# Mutating a nanobody against a DUF6922 protein

The target is a DUF6922 domain-containing protein from Bacteroidota.

Target sequence: MHKGSHFIRSINPHLFWDVDISRLDAFRSRRLVIERVFSLGNTDEIRRVLKFYGKEEIIHILTNLNYLDKKTLNFAATLLHVPKEKFKCTIRKQSTPPHWDY

Starting nanobody, numbered sequentially along the chain: QVQLVETGGGLVQAGGSLRLSCAASGNISSIDLMGWYRQAPGKQRELVAAILSDGITNYADSVQGRFTISRDNAKNAVYLQMNSLTPEDTAVYFCNALILSTGDFSDLDDYWGQGTQVTVSS

Folding the sequences together gives this model.
Amino acid sequence: MHKGSHFIRSINPHLFWDVDISRLDAFRSRRLVIERVFSLGNTDEIRRVLKFYGKEEIIHILTNLNYLDKKTLNFAATLLHVPKEKFKCTIRKQSTPPHWDY
Amino acid sequence: QVQLVETGGGLVQAGGSLRLSCAASGNISSIDLMGWYRQAPGKQRELVAAILSDGITNYADSVQGRFTISRDNAKNAVYLQMNSLTPEDTAVYFCNALILSTGDFSDLDDYWGQGTQVTVSS
């Protein structure tokens, strides 16, 4: 049994209600897995993805997401010691200034 | 290398309170996430509460409002105040610490204590 298959089966399947779980692959689907677990998972599930993917990959994925809700952003920034301004989702807010709505 | 030592477990009547403590010792630079898990007989270990270095907390639904996690960063210690205990809270309680270092995957050190028994009698 591959490490990826064991890892995927260890995650709460309810986090992936909108996809076919049998098609999830830990490597190919890592962006979805990391995003979903950080956004909707509990602290134990977050700990498991940290151990599986490693801190550097998780930082890379999370900082390059176009959207993270405020709670998830605050949690991830604090946990990973990454300033919020390094997250792409905060940079997009800066690039949409209010004067464009005139 | 980090060692975690839990204290404060014991026997208590339903409705009572206990305070668990966990102190980390060893070669520690910083601890990013600390928490408490529990395992009742015949059940899998489950998250009870967790706390980040800046005080952000997370609780299991079953303990929300009854348990309070706190930490002392200077002592590398974490505490669990358990109020309004019921027999369903009977379990071995484990302290967990996660240390996030810079570098490769092996820098994610995940440490566990040996556990302390909490028994709640009716």
């Amino acid at each position: 049994m591959h490490k990826g298959s064991h890892f995927i089966r260890s995650i709460n399947p309810h986090l992936f209600w909108d996809v076919d779980i049998s098609r999830l692959d830990a490597f190919r689907s890592r962006r979805l897995v990391i995003e979903r677990v950080f956004s909707l998972g509990n602290t134990d599930e977050i700990r498991r993805v940290l151990k599986f993917y490693g801190k550097e990959e998780i930082i890379h994925i999370l900082t390059n997401l176009n959207y993270l809700d405020k709670k998830t952003l605050n949690f991830a920034a604090t946990l990973l010691h990454v300033p919020k301004e390094k997250f792409k989702c905060t940079i997009r807010k800066q690039s949409t200034p209010p004067h464009w709505d005139y | 290398q980090v060692q975690l030592v839990e204290t404060g477990g014991g026997l208590v009547q339903a409705g009572g309170s206990l305070r668990l403590s966990c102190a980390a010792s060893g070669n520690i630079s910083s601890i990013d996430l600390m928490g408490w898990y529990r395992q009742a007989p015949g059940k899998q270990r489950e998250l009870v509460a967790a706390i980040l270095s800046d005080g952000i907390t997370n609780y299991a639904d079953s303990v929300q409002g009854r348990f309070t996690i706190s930490r002392d960063n200077a002592k590398n210690a974490v505490y669990l105040q358990m109020n309004s205990l019921t027999p369903e809270d009977t379990a071995v309680y484990f302290c967990n610490a996660l240390i996030l270092s810079t570098g490769d995957f092996s820098d994610l050190d995940d440490y566990w204590g040996q556990g302390t028994q909490v028994t709640v009698s009716s």

All structures and binding effects described here are computed predictions, not measurements.

## The CDR loops

What does D54E/L100G/D110Y do to the starting design, which serves as the first reference? It is predicted to diminish binding sharply, leaving no reliable pose. In the reference, Asp54 hydrogen-bonds to target Thr78, Leu100 rests on target Lys55, Leu79 and Leu80, and Asp110 forms salt bridges with target Arg47 and Lys51. Glycine removes a hydrophobic side chain and tyrosine removes a charge, so either could be costly.

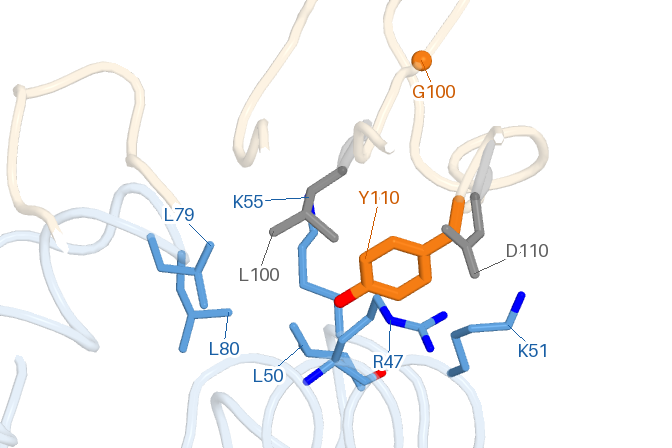
D110Y and L100G, overlaid on the reference pose near target Arg47, Lys51, Lys55, Leu79 and Leu80, with old side chains gray, new ones orange and target residues blue. Only one of the repeated predictions is pictured each time, with dashes for its possible hydrogen bonds; the text follows the consensus of the predictions, so the two can differ.

How does L33Y/L98Y/F105L fare? This candidate is expected to be a much weaker binder, and it cannot be placed with confidence. The binder's Leu33 sits against target Thr43, while its Leu98 and Phe105 only graze target Leu50 and Tyr53, respectively. The bulkier tyrosines may crowd the interface, but their effects cannot be separated.

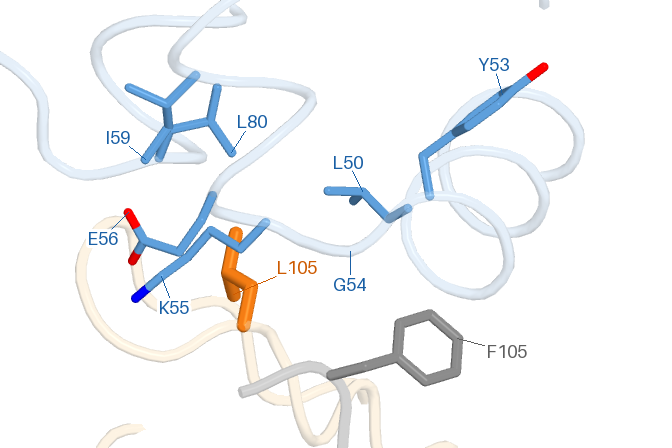
F105L, overlaid on the reference pose near target Tyr53, Lys55 and Glu56.

What follows from N58L/T102V/D110Y? The combination is computed to be highly unfavorable, with no dependable pose. Leucine cannot make the hydrogen bonds that binder Asn58 forms with the backbone and side chain of target Thr43, and tyrosine gives up the salt bridges of binder Asp110. These seem likelier causes than the change at binder Thr102, which only brushes target Lys55.

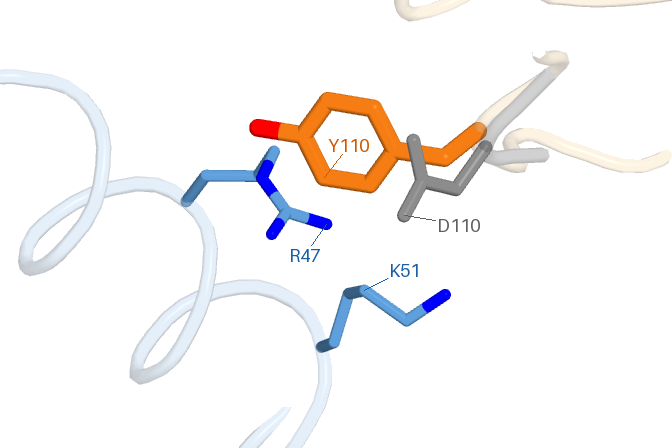
D110Y, overlaid on the reference pose beside target Arg47 and Lys51.

## CDR2 and target Thr43, Phe75 and Leu79

Can histidine stand in for leucine in L52H? The mutation is predicted to be severely deleterious, and no clear binding mode emerges. Leu52 of CDR2 lies on a largely nonpolar helical patch formed by target Phe75, Thr78 and Leu79. A rigid, polar imidazole ring probably fits that surface poorly.

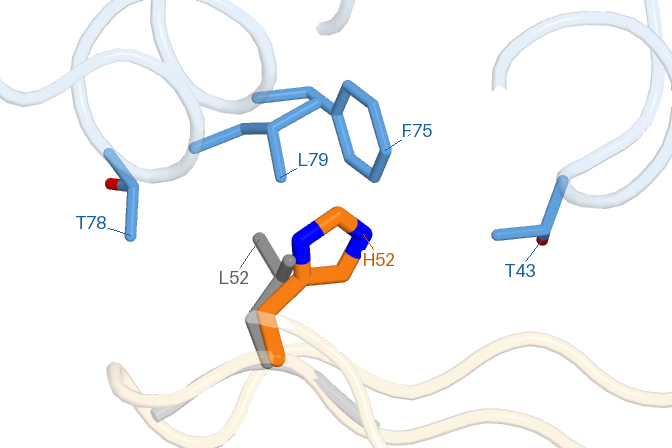
L52H, overlaid on the reference pose among target Phe75, Thr78 and Leu79.

What happens when N58D turns a CDR2 amide into a carboxylate? It is predicted to boost binding, and the candidate becomes the reference. Like asparagine, Asp58 packs against target Thr43 and hydrogen-bonds to its backbone and side chain. Elsewhere, packing loosens between binder Leu33 and Leu47 and target Thr43, and between binder Leu100 and target Lys55. The contacts alone do not explain the gain, though a charged acceptor may make stronger hydrogen bonds.

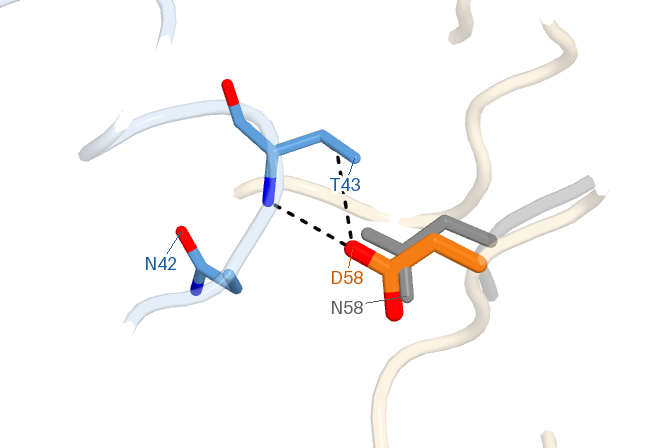
N58D beside target Asn42 and Thr43.

How do the conservative mutations L52V/L100I/D110E add up? Together they are predicted to be neutral, so the reference stays. The binder's shorter Val52 keeps target Phe75 but loses Thr78 and Leu79. Its Ile100 reaches target Lys55 as well as Leu79, and its Glu110 preserves the salt bridges to target Arg47 and Lys51. Binder Thr102 gains target His81, while binder Trp112 loses target Arg47. Gains and losses may cancel.

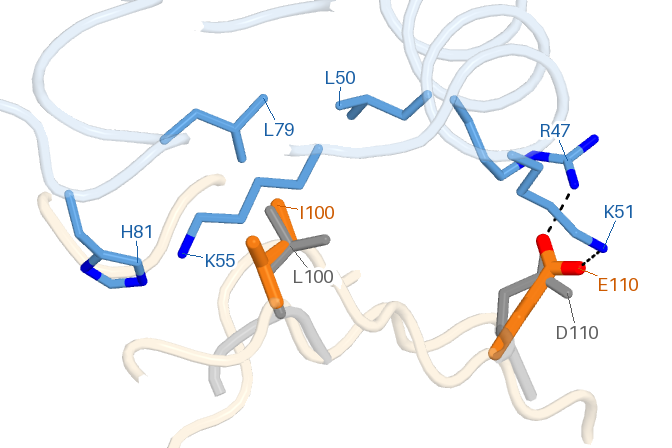
L100I and D110E near target Arg47, Lys51, Lys55 and Leu79.

## CDR3 and the helix bearing target Arg47 and Lys51

What is the effect of N96Y/D107S/D110L? A far weaker binder is expected, and its pose is uncertain. The binder's Asn96 and Asp107 only skim target Arg47 and Lys51, respectively, whereas Asp110 pairs with both. Removing two acids beside this basic surface is a plausible cause, although the bulk of the tyrosine could contribute.

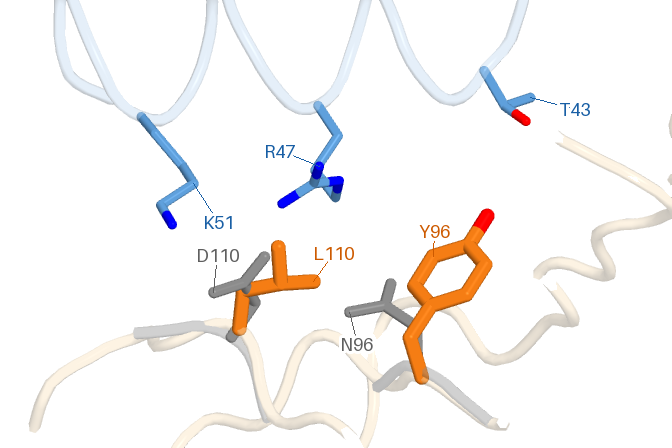
D110L and N96Y, overlaid on the reference pose near target Thr43, Arg47 and Lys51.

What does the larger side chain of L108W do? It is computed to be very unfavorable, with no trustworthy pose. Binder Leu108 nestles against target Leu50. Tryptophan is also hydrophobic, so the likely problem is that its indole needs more room than the site offers.

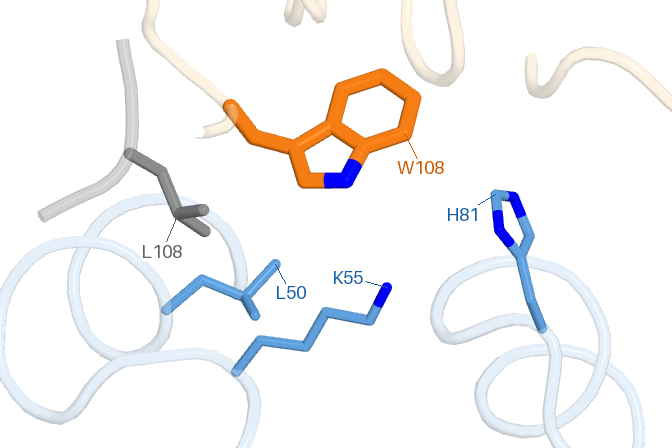
L108W, overlaid on the reference pose near target Leu50, Lys55 and His81.

And how does L98F fare? It is predicted to diminish binding greatly. Binder Leu98 hardly reaches target Arg47 and Leu50, whereas Phe98 packs against both and against Lys51, and binder Asp110 adds packing on target Arg47. The contacts do not account for the loss: touching more of the target need not mean a better fit.

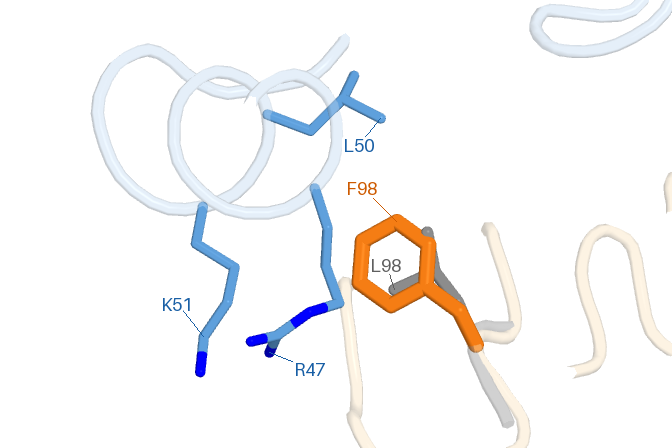
L98F against target Arg47, Leu50 and Lys51.

## Around target Thr78 and His81

What comes of L52S/D54G/D110N? The set is predicted to be strongly deleterious and yields no settled pose. Serine withdraws binder Leu52 from the patch around target Phe75, glycine removes the hydrogen bond from binder Asp54 to target Thr78, and asparagine neutralizes the partner of target Arg47 and Lys51. Any of these could matter.

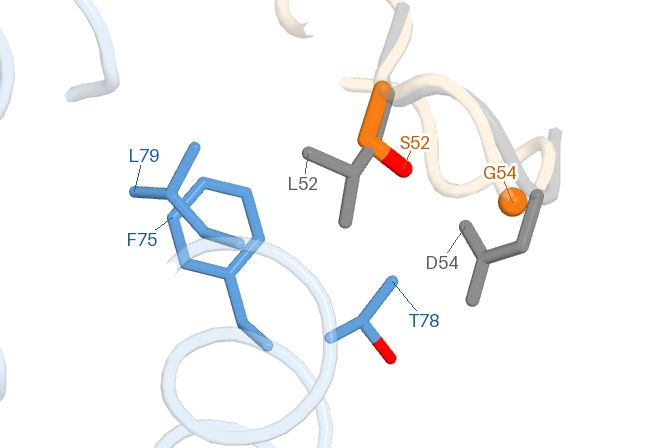
L52S and D54G, overlaid on the reference pose near target Phe75, Thr78 and Leu79.

What does D54E do alone? It is predicted to be neutral, and the reference is kept. Binder Glu54 still leans on target Thr78 but loses the hydrogen bond, while binder Ile56 comes into contact with that threonine. The bond appears dispensable, which suggests that D54E was not the main problem in the first candidate.

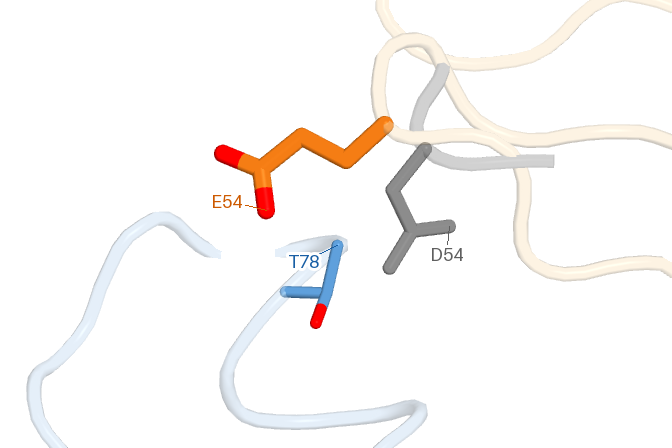
D54E beside target Thr78.

How does an aromatic ring in CDR3 fare in T102Y? The candidate is expected to be a weaker binder. Binder Thr102 makes only glancing contact with target Lys55, while Tyr102 packs on and hydrogen-bonds to target His81, and binder Ile56 picks up target Phe75. These additions leave the decline unexplained.

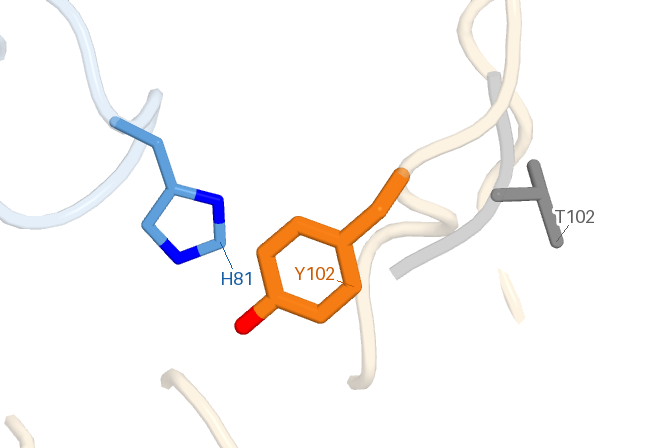
T102Y beside target His81.

What about D32F, in CDR1? It is computed to be markedly unfavorable, with no convincing pose. Binder Asp32 hydrogen-bonds to His81 in a target loop. Phenylalanine cannot replace that bond and is much larger, and either difference could be responsible.

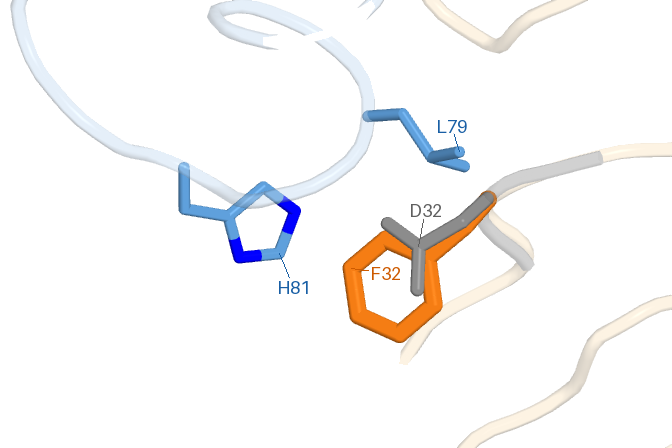
D32F, overlaid on the reference pose near target Leu79 and His81.

Where does D32I/D54Q/F105W lead? It is predicted to diminish binding steeply, and the pose is again unresolved. Isoleucine also forfeits the bond to target His81, glutamine removes a charge beside target Thr78, and tryptophan enlarges binder Phe105, which now rests on target Glu56. The result fits a need for a polar residue at binder position 32 without establishing it.

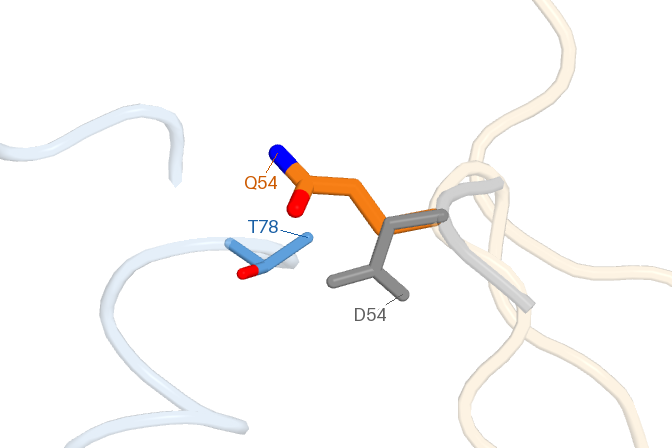
D54Q, overlaid on the reference pose beside target Thr78.

## Around target Thr43 and Lys55

How does L33G/I56D/F105L compare with the reference? It is predicted to be highly deleterious, with no reliable placement. Binder Leu33 lightly touches target Thr43 and Leu79, binder Ile56 has no consistent partner, and binder Phe105 lies on target Glu56. Such modest contacts explain little, though these hydrophobic residues may help shape the loops.

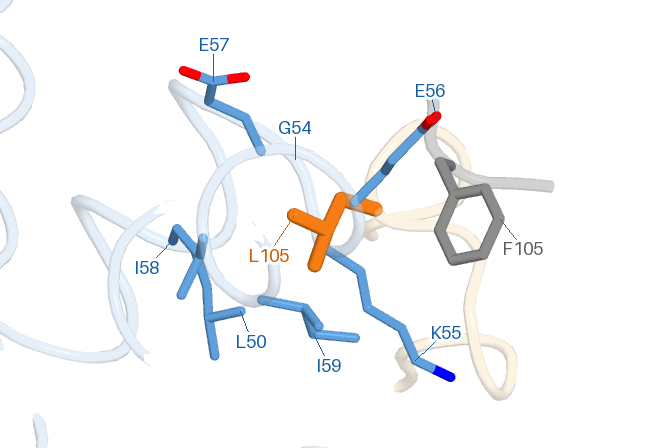
F105L, overlaid on the reference pose near target Gly54, Lys55 and Glu56.

What changes with D58H? This mutation is computed to be unfavorable. Binder His58 still touches target Thr43 but makes none of the hydrogen bonds that aspartate and asparagine make. A compact acceptor seems to suit this position best.

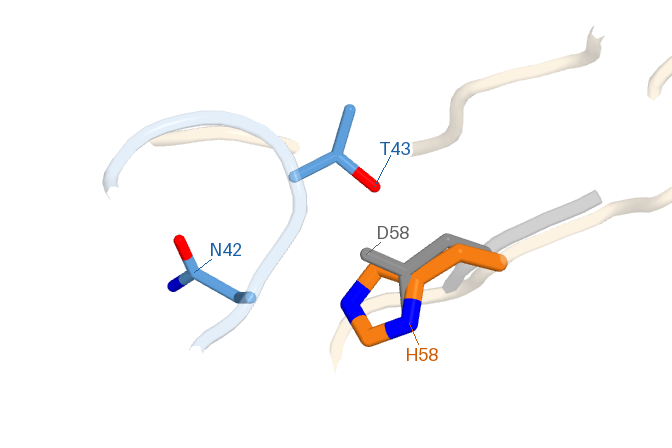
D58H beside target Asn42 and Thr43.

What does shortening a CDR3 side chain with L100V do? It is predicted to be beneficial, and this candidate is the new reference. Binder Leu100 packs only on target Leu79. Val100 adds target Lys55 and His81, with a hydrogen bond from its own backbone to His81, and binder Thr102 also settles against that histidine. The smaller side chain probably lets the loop draw closer while staying hydrophobic.

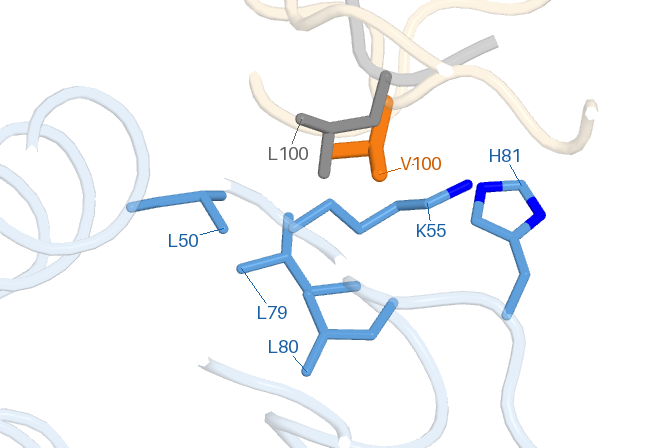
L100V among target Lys55, Leu79, Leu80 and His81.

## CDR3 around target Leu50 and Lys51

How does L98F/S101G/L108V fare on this background? It is predicted to boost binding and takes over as the reference. Binder Phe98 turns faint contacts into packing on target Arg47, Leu50 and Lys51. Binder Gly101 retains the backbone hydrogen bond to target Lys55, and Val108 keeps leucine's contacts with target Leu50 and Lys51. The binder's Leu33, Val100 and Asp107 gain packing on target Thr43, Leu80 and Gly54, respectively.

L98F alone was computed to be very unfavorable on the earlier reference. The smaller residues now at binder positions 100, 101 and 108 may make room for the ring, but no single mutation can be credited.

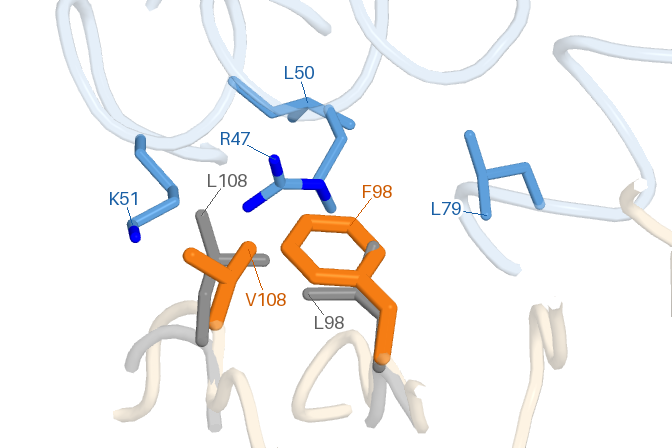
L98F and L108V near target Arg47, Leu50, Lys51 and Leu79.

What does D110Y do by itself? The candidate is expected to be a drastically weaker binder, with no credible pose, so the reference stands. Binder Asp110 packs against and forms salt bridges with target Arg47 and Lys51, and a bulky, uncharged tyrosine cannot reproduce that pairing. This mutation may well have sufficed to undermine the earlier candidates that carried it.

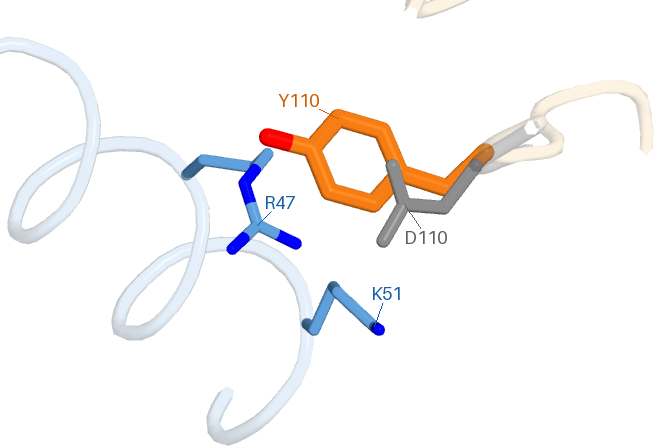
D110Y, overlaid on the reference pose next to target Arg47 and Lys51.

## The whole interface

The best design carries N58D/L98F/L100V/S101G/L108V. It has a confidently modelled interface and is expected to be a much stronger binder than the starting nanobody.

Final sequence: QVQLVETGGGLVQAGGSLRLSCAASGNISSIDLMGWYRQAPGKQRELVAAILSDGITDYADSVQGRFTISRDNAKNAVYLQMNSLTPEDTAVYFCNAFIVGTGDFSDVDDYWGQGTQVTVSS

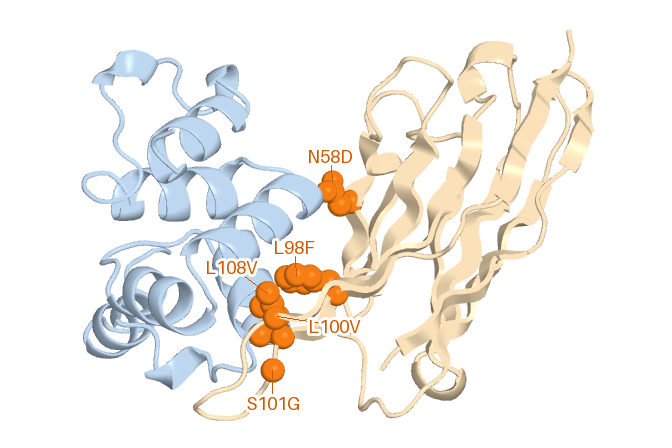
The final complex, with the target pale blue, the binder pale orange and the side chains that differ from the start shown as orange spheres.

The predictions favor an acid at binder position 110, facing target Arg47 and Lys51: aspartate, or possibly glutamate. They favor a small hydrogen-bond acceptor at 58, preferably aspartate, for target Thr43, and aspartate at 32 for target His81. Framework Tyr37, never mutated, hydrogen-bonds to target Asp44 and Arg47 in the final model.

The nonpolar patches favor modest aliphatic side chains on the binder: leucine at 52 against target Phe75 and Leu79, valine at 100 against target Leu79 and Leu80, and leucine or valine at 108 against target Leu50. Phenylalanine at 98 is favored only in the company of Val100, Gly101 and Val108, in a CDR3 whose backbone hydrogen-bonds to target Lys55. Position 54 tolerates either acid.

The predictions argue against uncharged residues at binder position 110, histidine at 52 or 58, and bulky aromatics at 32, 102 or 108, even where a larger side chain makes new contacts.